Q: The target is a DUF1878 family protein from Peribacillus, and the binder is a 94-residue minibinder.

Target sequence: MKDSNLEKLYEKVETLQFHQQLMLMMLGDVKDQLYVLIIKKNLSKQEAEELLELCENVSKEYKKQKAEGFLNFNPLLQELNNKMNSKITIKELVEACRKQGVYTEVMNEFHSKFV

Starting design: PSEREIIEELAKDSINRGIVIMRKAKSPILRELAGLTILDFFLEIDVDILKEVVGKYSEENKETIKEILEQGKIALKDDEEAQELADELIKVLN

Predicted starting complex, target first:
Amino acid sequence: MKDSNLEKLYEKVETLQFHQQLMLMMLGDVKDQLYVLIIKKNLSKQEAEELLELCENVSKEYKKQKAEGFLNFNPLLQELNNKMNSKITIKELVEACRKQGVYTEVMNEFHSKFV
Amino acid sequence: PSEREIIEELAKDSINRGIVIMRKAKSPILRELAGLTILDFFLEIDVDILKEVVGKYSEENKETIKEILEQGKIALKDDEEAQELADELIKVLN
């Protein structure tokens, strides 16, 4: 295992290189808790990109629904939870986004639902 | 290049970037992540290859690699294989 499957090693290297790129981006600011979560949960570059795209789409839909007068966002929260990468819990994602200062409008809304 | 030579080059490239990160990291969490990611990666590589690779570094870089390994041990404290691997490599780096 340690020295035989070169293809699997290349996949591990690609993930490591991605995480090292994130850490190089973090050198100037320690508030990057979403990047910390991505690294700690060992998300690949593709998994991280899909997660960020999902967050972006949910954020855009929240703004649209709020402008249309919606008051109940539990269906949107459930949609996020259903589509989200299984390596991460919804509470972890919401807290990490709020601390990093990304997608804060929708994540502040979702945070209010955690009792 | 042989499979061993490829693995040595991949390890060296990853370690070199880890050294840059560890030297520039100011936060405890970033230092811990730098150690975590390197030690977790090392678990995929034959320890004899790792010993040869780390043994060729300068004394200054060996000190930084030891710091990386120590941070990795903190991050992977519940992983006995990681603890043993890190300890074995730290002995080589003396």

How does the starting design sit on the target?

A: Every structure and binding outcome here is a prediction from a modeled interface, not a measurement. The binder engages through its first two helices. On helix 1, Ile6, Ile7 and Leu10 cover the target's Leu6, Leu9, Tyr10 and Val13. The binder's Ser14 and Arg17 hydrogen-bond to target Gln20, and its Ile21 lies against target Gln20, Met23 and Leu24. On helix 2, Leu30 meets target Met23, Met26 and Leu27, Leu33 meets target Val36, Ile39 and Lys40, and Phe41 meets target Leu9, Val13 and Leu16.

Each step mutates the binder and is compared with the reference, the best design so far.

Q: Classify the Ile29Pro/Asp46Tyr variant as affinity-enhancing, affinity-reducing, or neutral toward the target.

A: Neutral, by prediction. In helix 2, proline gives up Ile29's contact with target Val36. Loop residue Asp46 sits near the like charge of target Asp3, whereas tyrosine rests against target Met1 and Lys2 and hydrogen-bonds to the Met1 backbone. Gain and loss may cancel, and the starting design remains the reference.

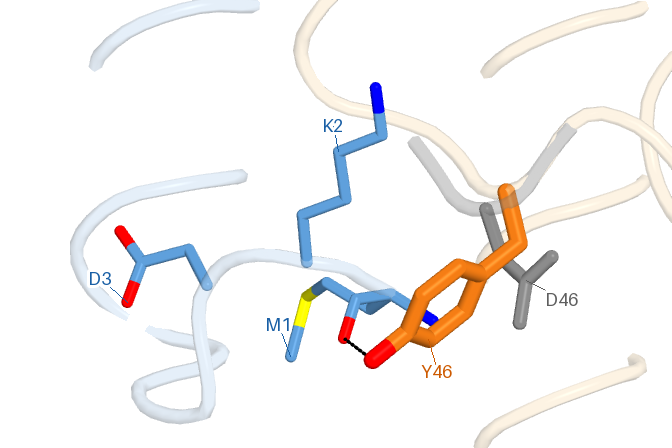
Asp46Tyr with target Met1, Lys2 and Asp3, showing the old side chain in gray, the new one in orange and target residues in blue. Here and below, any dashes link polar atoms that lie close in one sampled model; some don't hold up in repeat predictions, and the text doesn't count them.

Q: Is the Glu44Gln/Ile45His variant a stronger binder?

A: No, it's predicted to be weaker. In the reference, Glu44 ends helix 2 against target Lys12, and loop residue Ile45 grazes target Leu9. The variant cannot be placed reliably, so its contacts are unknown. Losing a charge near lysine or adding polarity near leucine could each matter.

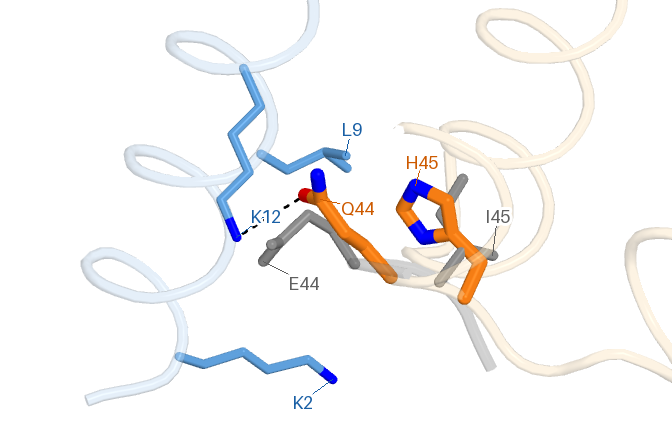
Glu44Gln/Ile45His with target Lys2, Leu9 and Lys12.

Q: Say what Ile29Glu/Glu44Asn does to the interaction with the target.

A: It tightens the modeled interaction and becomes the reference. Glu29 keeps the contact with target Val36, and its carboxylate adds a hydrogen bond to target Gln33. Asn44 still touches target Lys12, now joined by binder Phe41, while binder Asp13 loses a hydrogen bond to target Gln17. The new bond at position 29 may help, but neither mutation is tested alone.

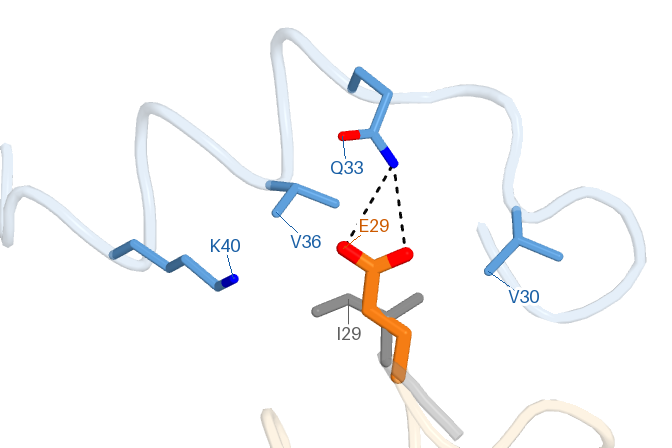
Ile29Glu with target Val30, Gln33, Val36 and Lys40.

Q: Does Ser14Asn/Ala25Pro cost us anything in binding to the target?

A: Yes, a great deal of predicted binding is lost. Ser14 in helix 1 has a backbone hydrogen bond with target Gln20, and loop residue Ala25 just reaches target Leu27. No dependable arrangement emerges for the variant. Asparagine might crowd the interface, or proline might distort the loop.

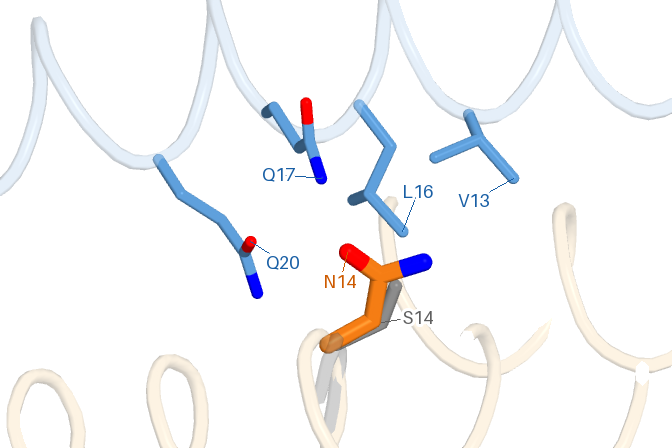
Ser14Asn with target Val13, Leu16, Gln17 and Gln20.

Q: How would you classify Arg17Tyr: enhancing, reducing, or neutral?

A: Neutral in computed affinity, so arginine stays. On helix 1, Arg17 lies along target Gln17 and Gln20 and hydrogen-bonds to the latter. Tyrosine leans on target Leu24 instead, apparently trading polar contact for hydrophobic contact of similar worth.

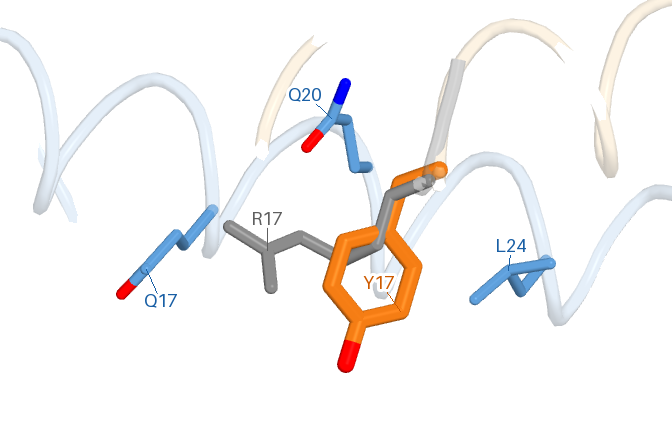
Arg17Tyr with target Gln17, Gln20 and Leu24.

Q: Is the Ile7Tyr/Leu30Lys variant a stronger binder?

A: No, it's expected to bind more weakly. Tyr7 in helix 1 keeps target Leu9 and adds Leu6. Lys30 in helix 2 hydrogen-bonds to the backbone of target Met26 and forms a salt bridge with target Asp32, but gives up leucine's contacts with target Met23 and Leu27. The polar bonds may not repay that lost hydrophobic cover, though the tyrosine could also contribute.

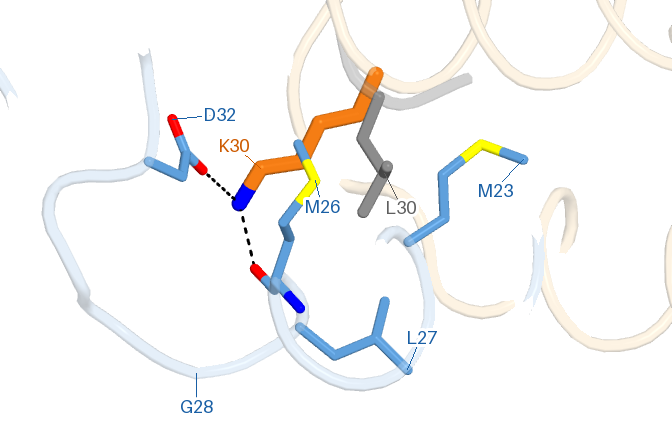
Leu30Lys with target Met23, Met26, Leu27, Gly28 and Asp32.

Q: What does Lys24Glu/Ile45Phe do to the interaction?

A: It's predicted to tighten it, and both mutations carry forward. Glu24, at the end of helix 1, rests on target Leu27 as lysine does. The larger Phe45 turns a glancing contact with target Leu9 into real packing, and binder Lys26 gains a backbone-to-backbone hydrogen bond with target Leu27. Meanwhile binder Glu29 leaves target Val36, and binder Phe41 leaves target Leu9. Either mutation could be responsible for the gain.

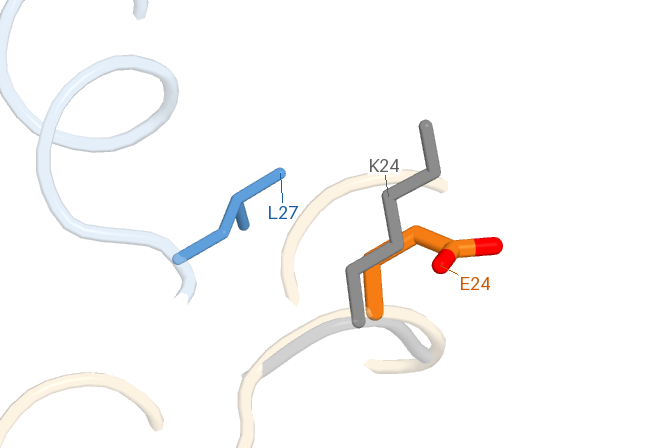
Lys24Glu with target Leu27.

Q: Does Ser14Leu/Arg17Leu cost us any binding?

A: Yes, the predicted loss is large. Both helix 1 residues hydrogen-bond with target Gln20 in the reference, and the variant has no trustworthy placement. Leucine side chains offer a glutamine no polar partner. Both variants that enlarge Ser14 fare badly, which suggests limited room there, although each carries a second mutation.

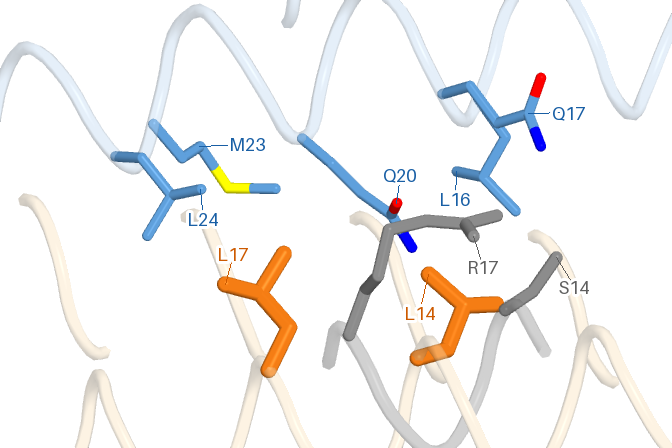
Ser14Leu/Arg17Leu with target Leu16, Gln17, Gln20, Met23 and Leu24.

Q: Classify Glu3Lys/Glu29Lys by its effect on affinity.

A: Affinity-reducing, in the model. Glu3 in helix 1 has no lasting contact, while Lys3 touches target Leu6 and hydrogen-bonds to the backbone of target Ser4. At position 29, lysine loses glutamate's hydrogen bond to target Gln33 and only skims target Val30. That loss plausibly outweighs the new contacts.

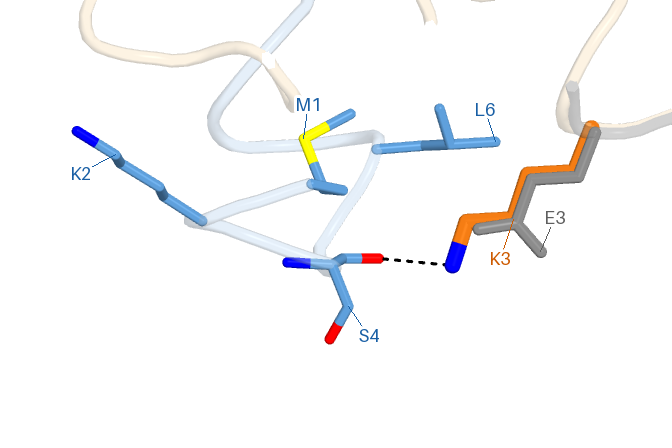
Glu3Lys with target Met1, Lys2, Ser4 and Leu6.

Q: Is Glu24Tyr a stronger binder?

A: No, its predicted binding is weaker. Both side chains lie against target Leu27, so the contacts don't explain the difference. This single mutation does show that glutamate is favored over tyrosine at the end of helix 1.

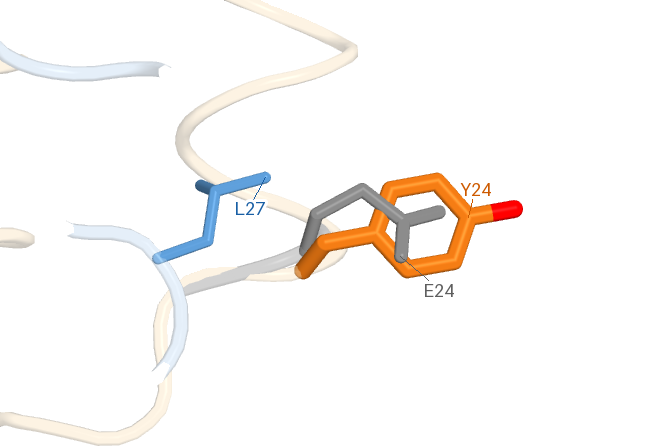
Glu24Tyr with target Leu27.

Q: Say what Ser27Ala does to the interaction.

A: It tightens the computed interaction and joins the reference. In the loop between helices 1 and 2, serine brushes target Gly28 and Val30, and alanine brushes only Val30. No new contact accounts for the gain. Dropping the hydroxyl may suit the nonpolar neighbor or the shape of the loop.

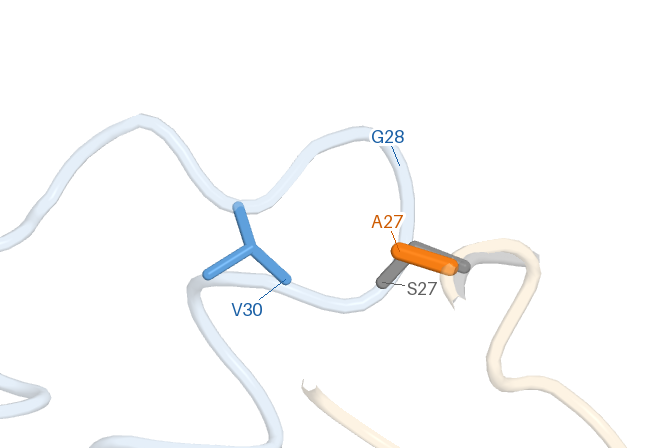
Ser27Ala with target Gly28 and Val30.

Q: Does Ile21His/Leu30Phe cost us anything in binding?

A: No, it gains predicted binding and becomes the reference. His21 in helix 1 keeps target Gln20, Met23 and Leu24 and adds a hydrogen bond to the Gln20 backbone. Phe30 keeps target Met23 and Met26, and its broad ring exchanges target Leu27 for Gly28, Asp29 and Val30 in the same loop. The backbones of binder Lys26 and Ala27 now both bond to that of target Gly28.

This closer fit between the loops may outweigh the losses: binder Ser14 and Arg17 no longer hydrogen-bond to target Gln20, and binder Glu24 leaves target Leu27.

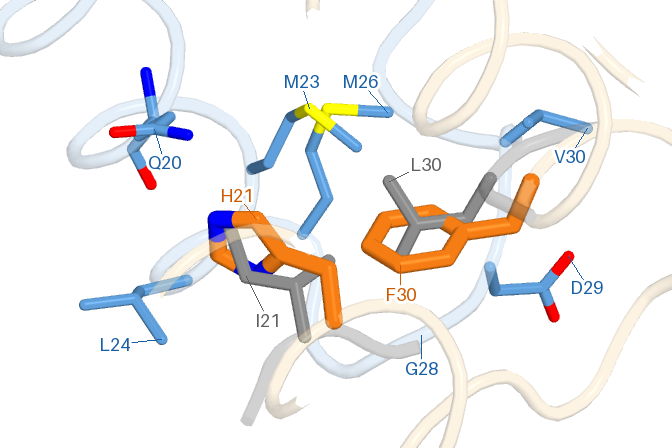
Ile21His/Leu30Phe with target Gln20, Met23, Leu24, Met26, Gly28, Asp29 and Val30.

Q: Is Leu10Val/Gly18His affinity-enhancing, affinity-reducing, or neutral?

A: Strongly affinity-reducing, by prediction. Leu10 in helix 1 spans target Leu9, Tyr10 and Val13, but the shorter valine reaches only Val13. Binder Phe41 also loses target Leu9, which it touches in the current reference. Further along helix 1, His18 packs against and hydrogen-bonds to target Gln20, which glycine scarcely reaches. Thinner hydrophobic packing is a likely cause, though histidine's bulk may also hurt.

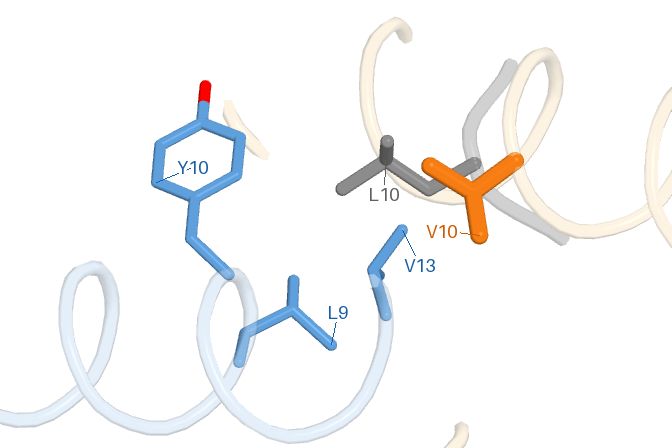
Leu10Val with target Leu9, Tyr10 and Val13.

Q: Is the His21Ile/Phe45Val/Glu80Pro variant a stronger binder?

A: Yes, stronger in the model, and all three are kept. The restored Ile21 covers target Gln20, Met23 and Leu24 without histidine's hydrogen bond. Binder Ser14 and Arg17 regain their bonds to target Gln20, and Arg17 again meets target Gln17. Val45 only grazes target Leu9, where phenylalanine packs, and binder Leu33 loses target Met26. Position 80 in helix 5 has no lasting target contact either way. The recovered bonds around Gln20 may explain the gain, but the three mutations can't be separated.

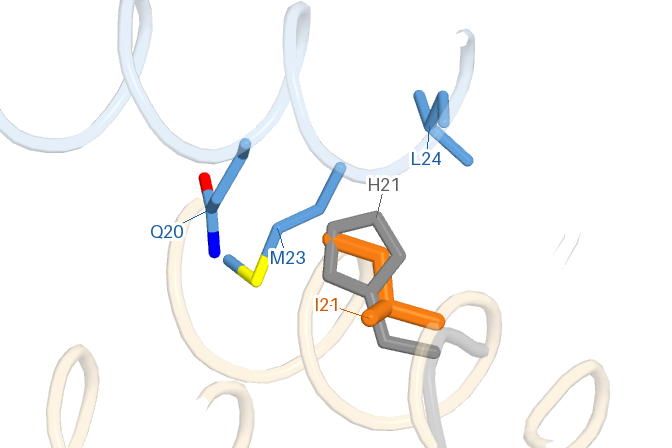
His21Ile with target Gln20, Met23 and Leu24.

Q: What does Leu33Tyr do to the interaction with the target?

A: It greatly loosens the predicted interaction. Leu33 in helix 2 nestles among target Met23, Val36, Ile39 and Lys40. With tyrosine the complex is too uncertain to read. Probably the longer, hydroxyl-tipped ring doesn't fit this largely nonpolar site.

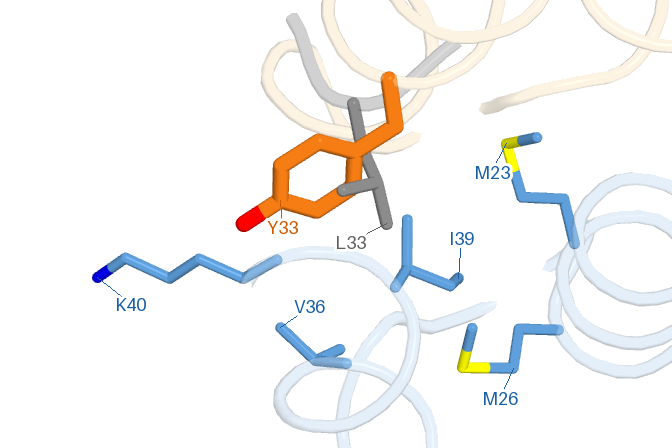
Leu33Tyr with target Met23, Met26, Val36, Ile39 and Lys40.

Q: Does Lys12Ser/Phe30Leu cost us anything?

A: Yes, expected binding falls sharply. Binder position 12 in helix 1 has no lasting target contact as lysine or serine. Leu30 keeps target Met23 and Met26 and, along with binder Glu24, returns to target Leu27, but it lets go of target Gly28, Asp29 and Val30. The backbone bonds from binder Lys26 and Ala27 to target Gly28 disappear, as does binder Glu29's contact with target Val30. This points to the missing ring, though an indirect effect of Ser12 remains possible.

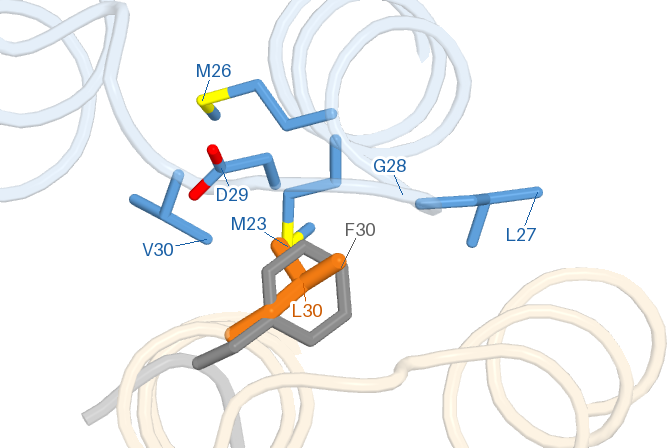
Phe30Leu with target Met23, Met26, Leu27, Gly28, Asp29 and Val30.

Q: Which design comes out best overall?

A: The reference reached with His21Ile/Phe45Val/Glu80Pro. It differs from the start by Lys24Glu/Ser27Ala/Ile29Glu/Leu30Phe/Glu44Asn/Ile45Val/Glu80Pro, is predicted to bind far better, and has a confidently modeled interface.

Final design: PSEREIIEELAKDSINRGIVIMREAKAPEFRELAGLTILDFFLNVDVDILKEVVGKYSEENKETIKEILEQGKIALKDDPEAQELADELIKVLN

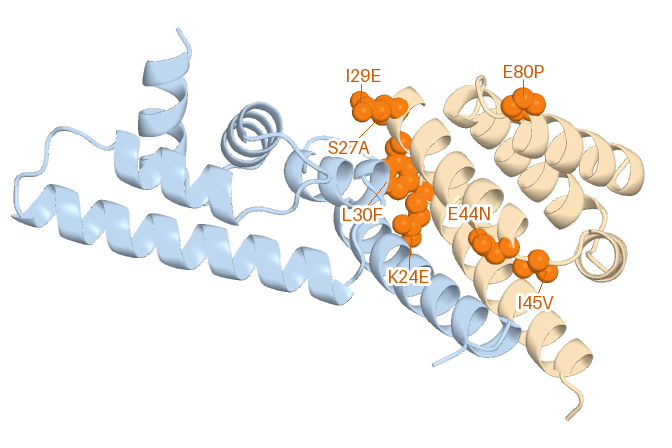
The whole final complex, with the target in pale blue, the binder in pale orange and side chains that differ from the start as orange spheres.

Q: What does this target want from a binder?

A: The predictions favor well-sized hydrophobic side chains around a polar center. Binder Leu10 and Phe41 cover the patch around target Leu9 and Val13, Ile21 covers target Met23 and Leu24, and Leu33 fits beside target Val36 and Ile39. Phenylalanine is favored at binder position 30, where it accompanies backbone pairing with target Gly28, and alanine is favored over serine at 27.

At the center, the favored design offers target Gln20 a small Ser14 and a hydrogen-bonding Arg17, though tyrosine is tolerated at 17. At the edge, binder Glu29 finds polar partners, ending in a salt bridge with target Lys40.

The predictions argue directly against tyrosine at binder positions 33 and 24. With less certainty, because the mutations come in pairs, they also disfavor enlarging Ser14, shortening Leu10, and putting lysine at 29 or 30. Several variants gain a hydrogen bond and still lose predicted binding, so any new bond should be weighed against the packing lost with it.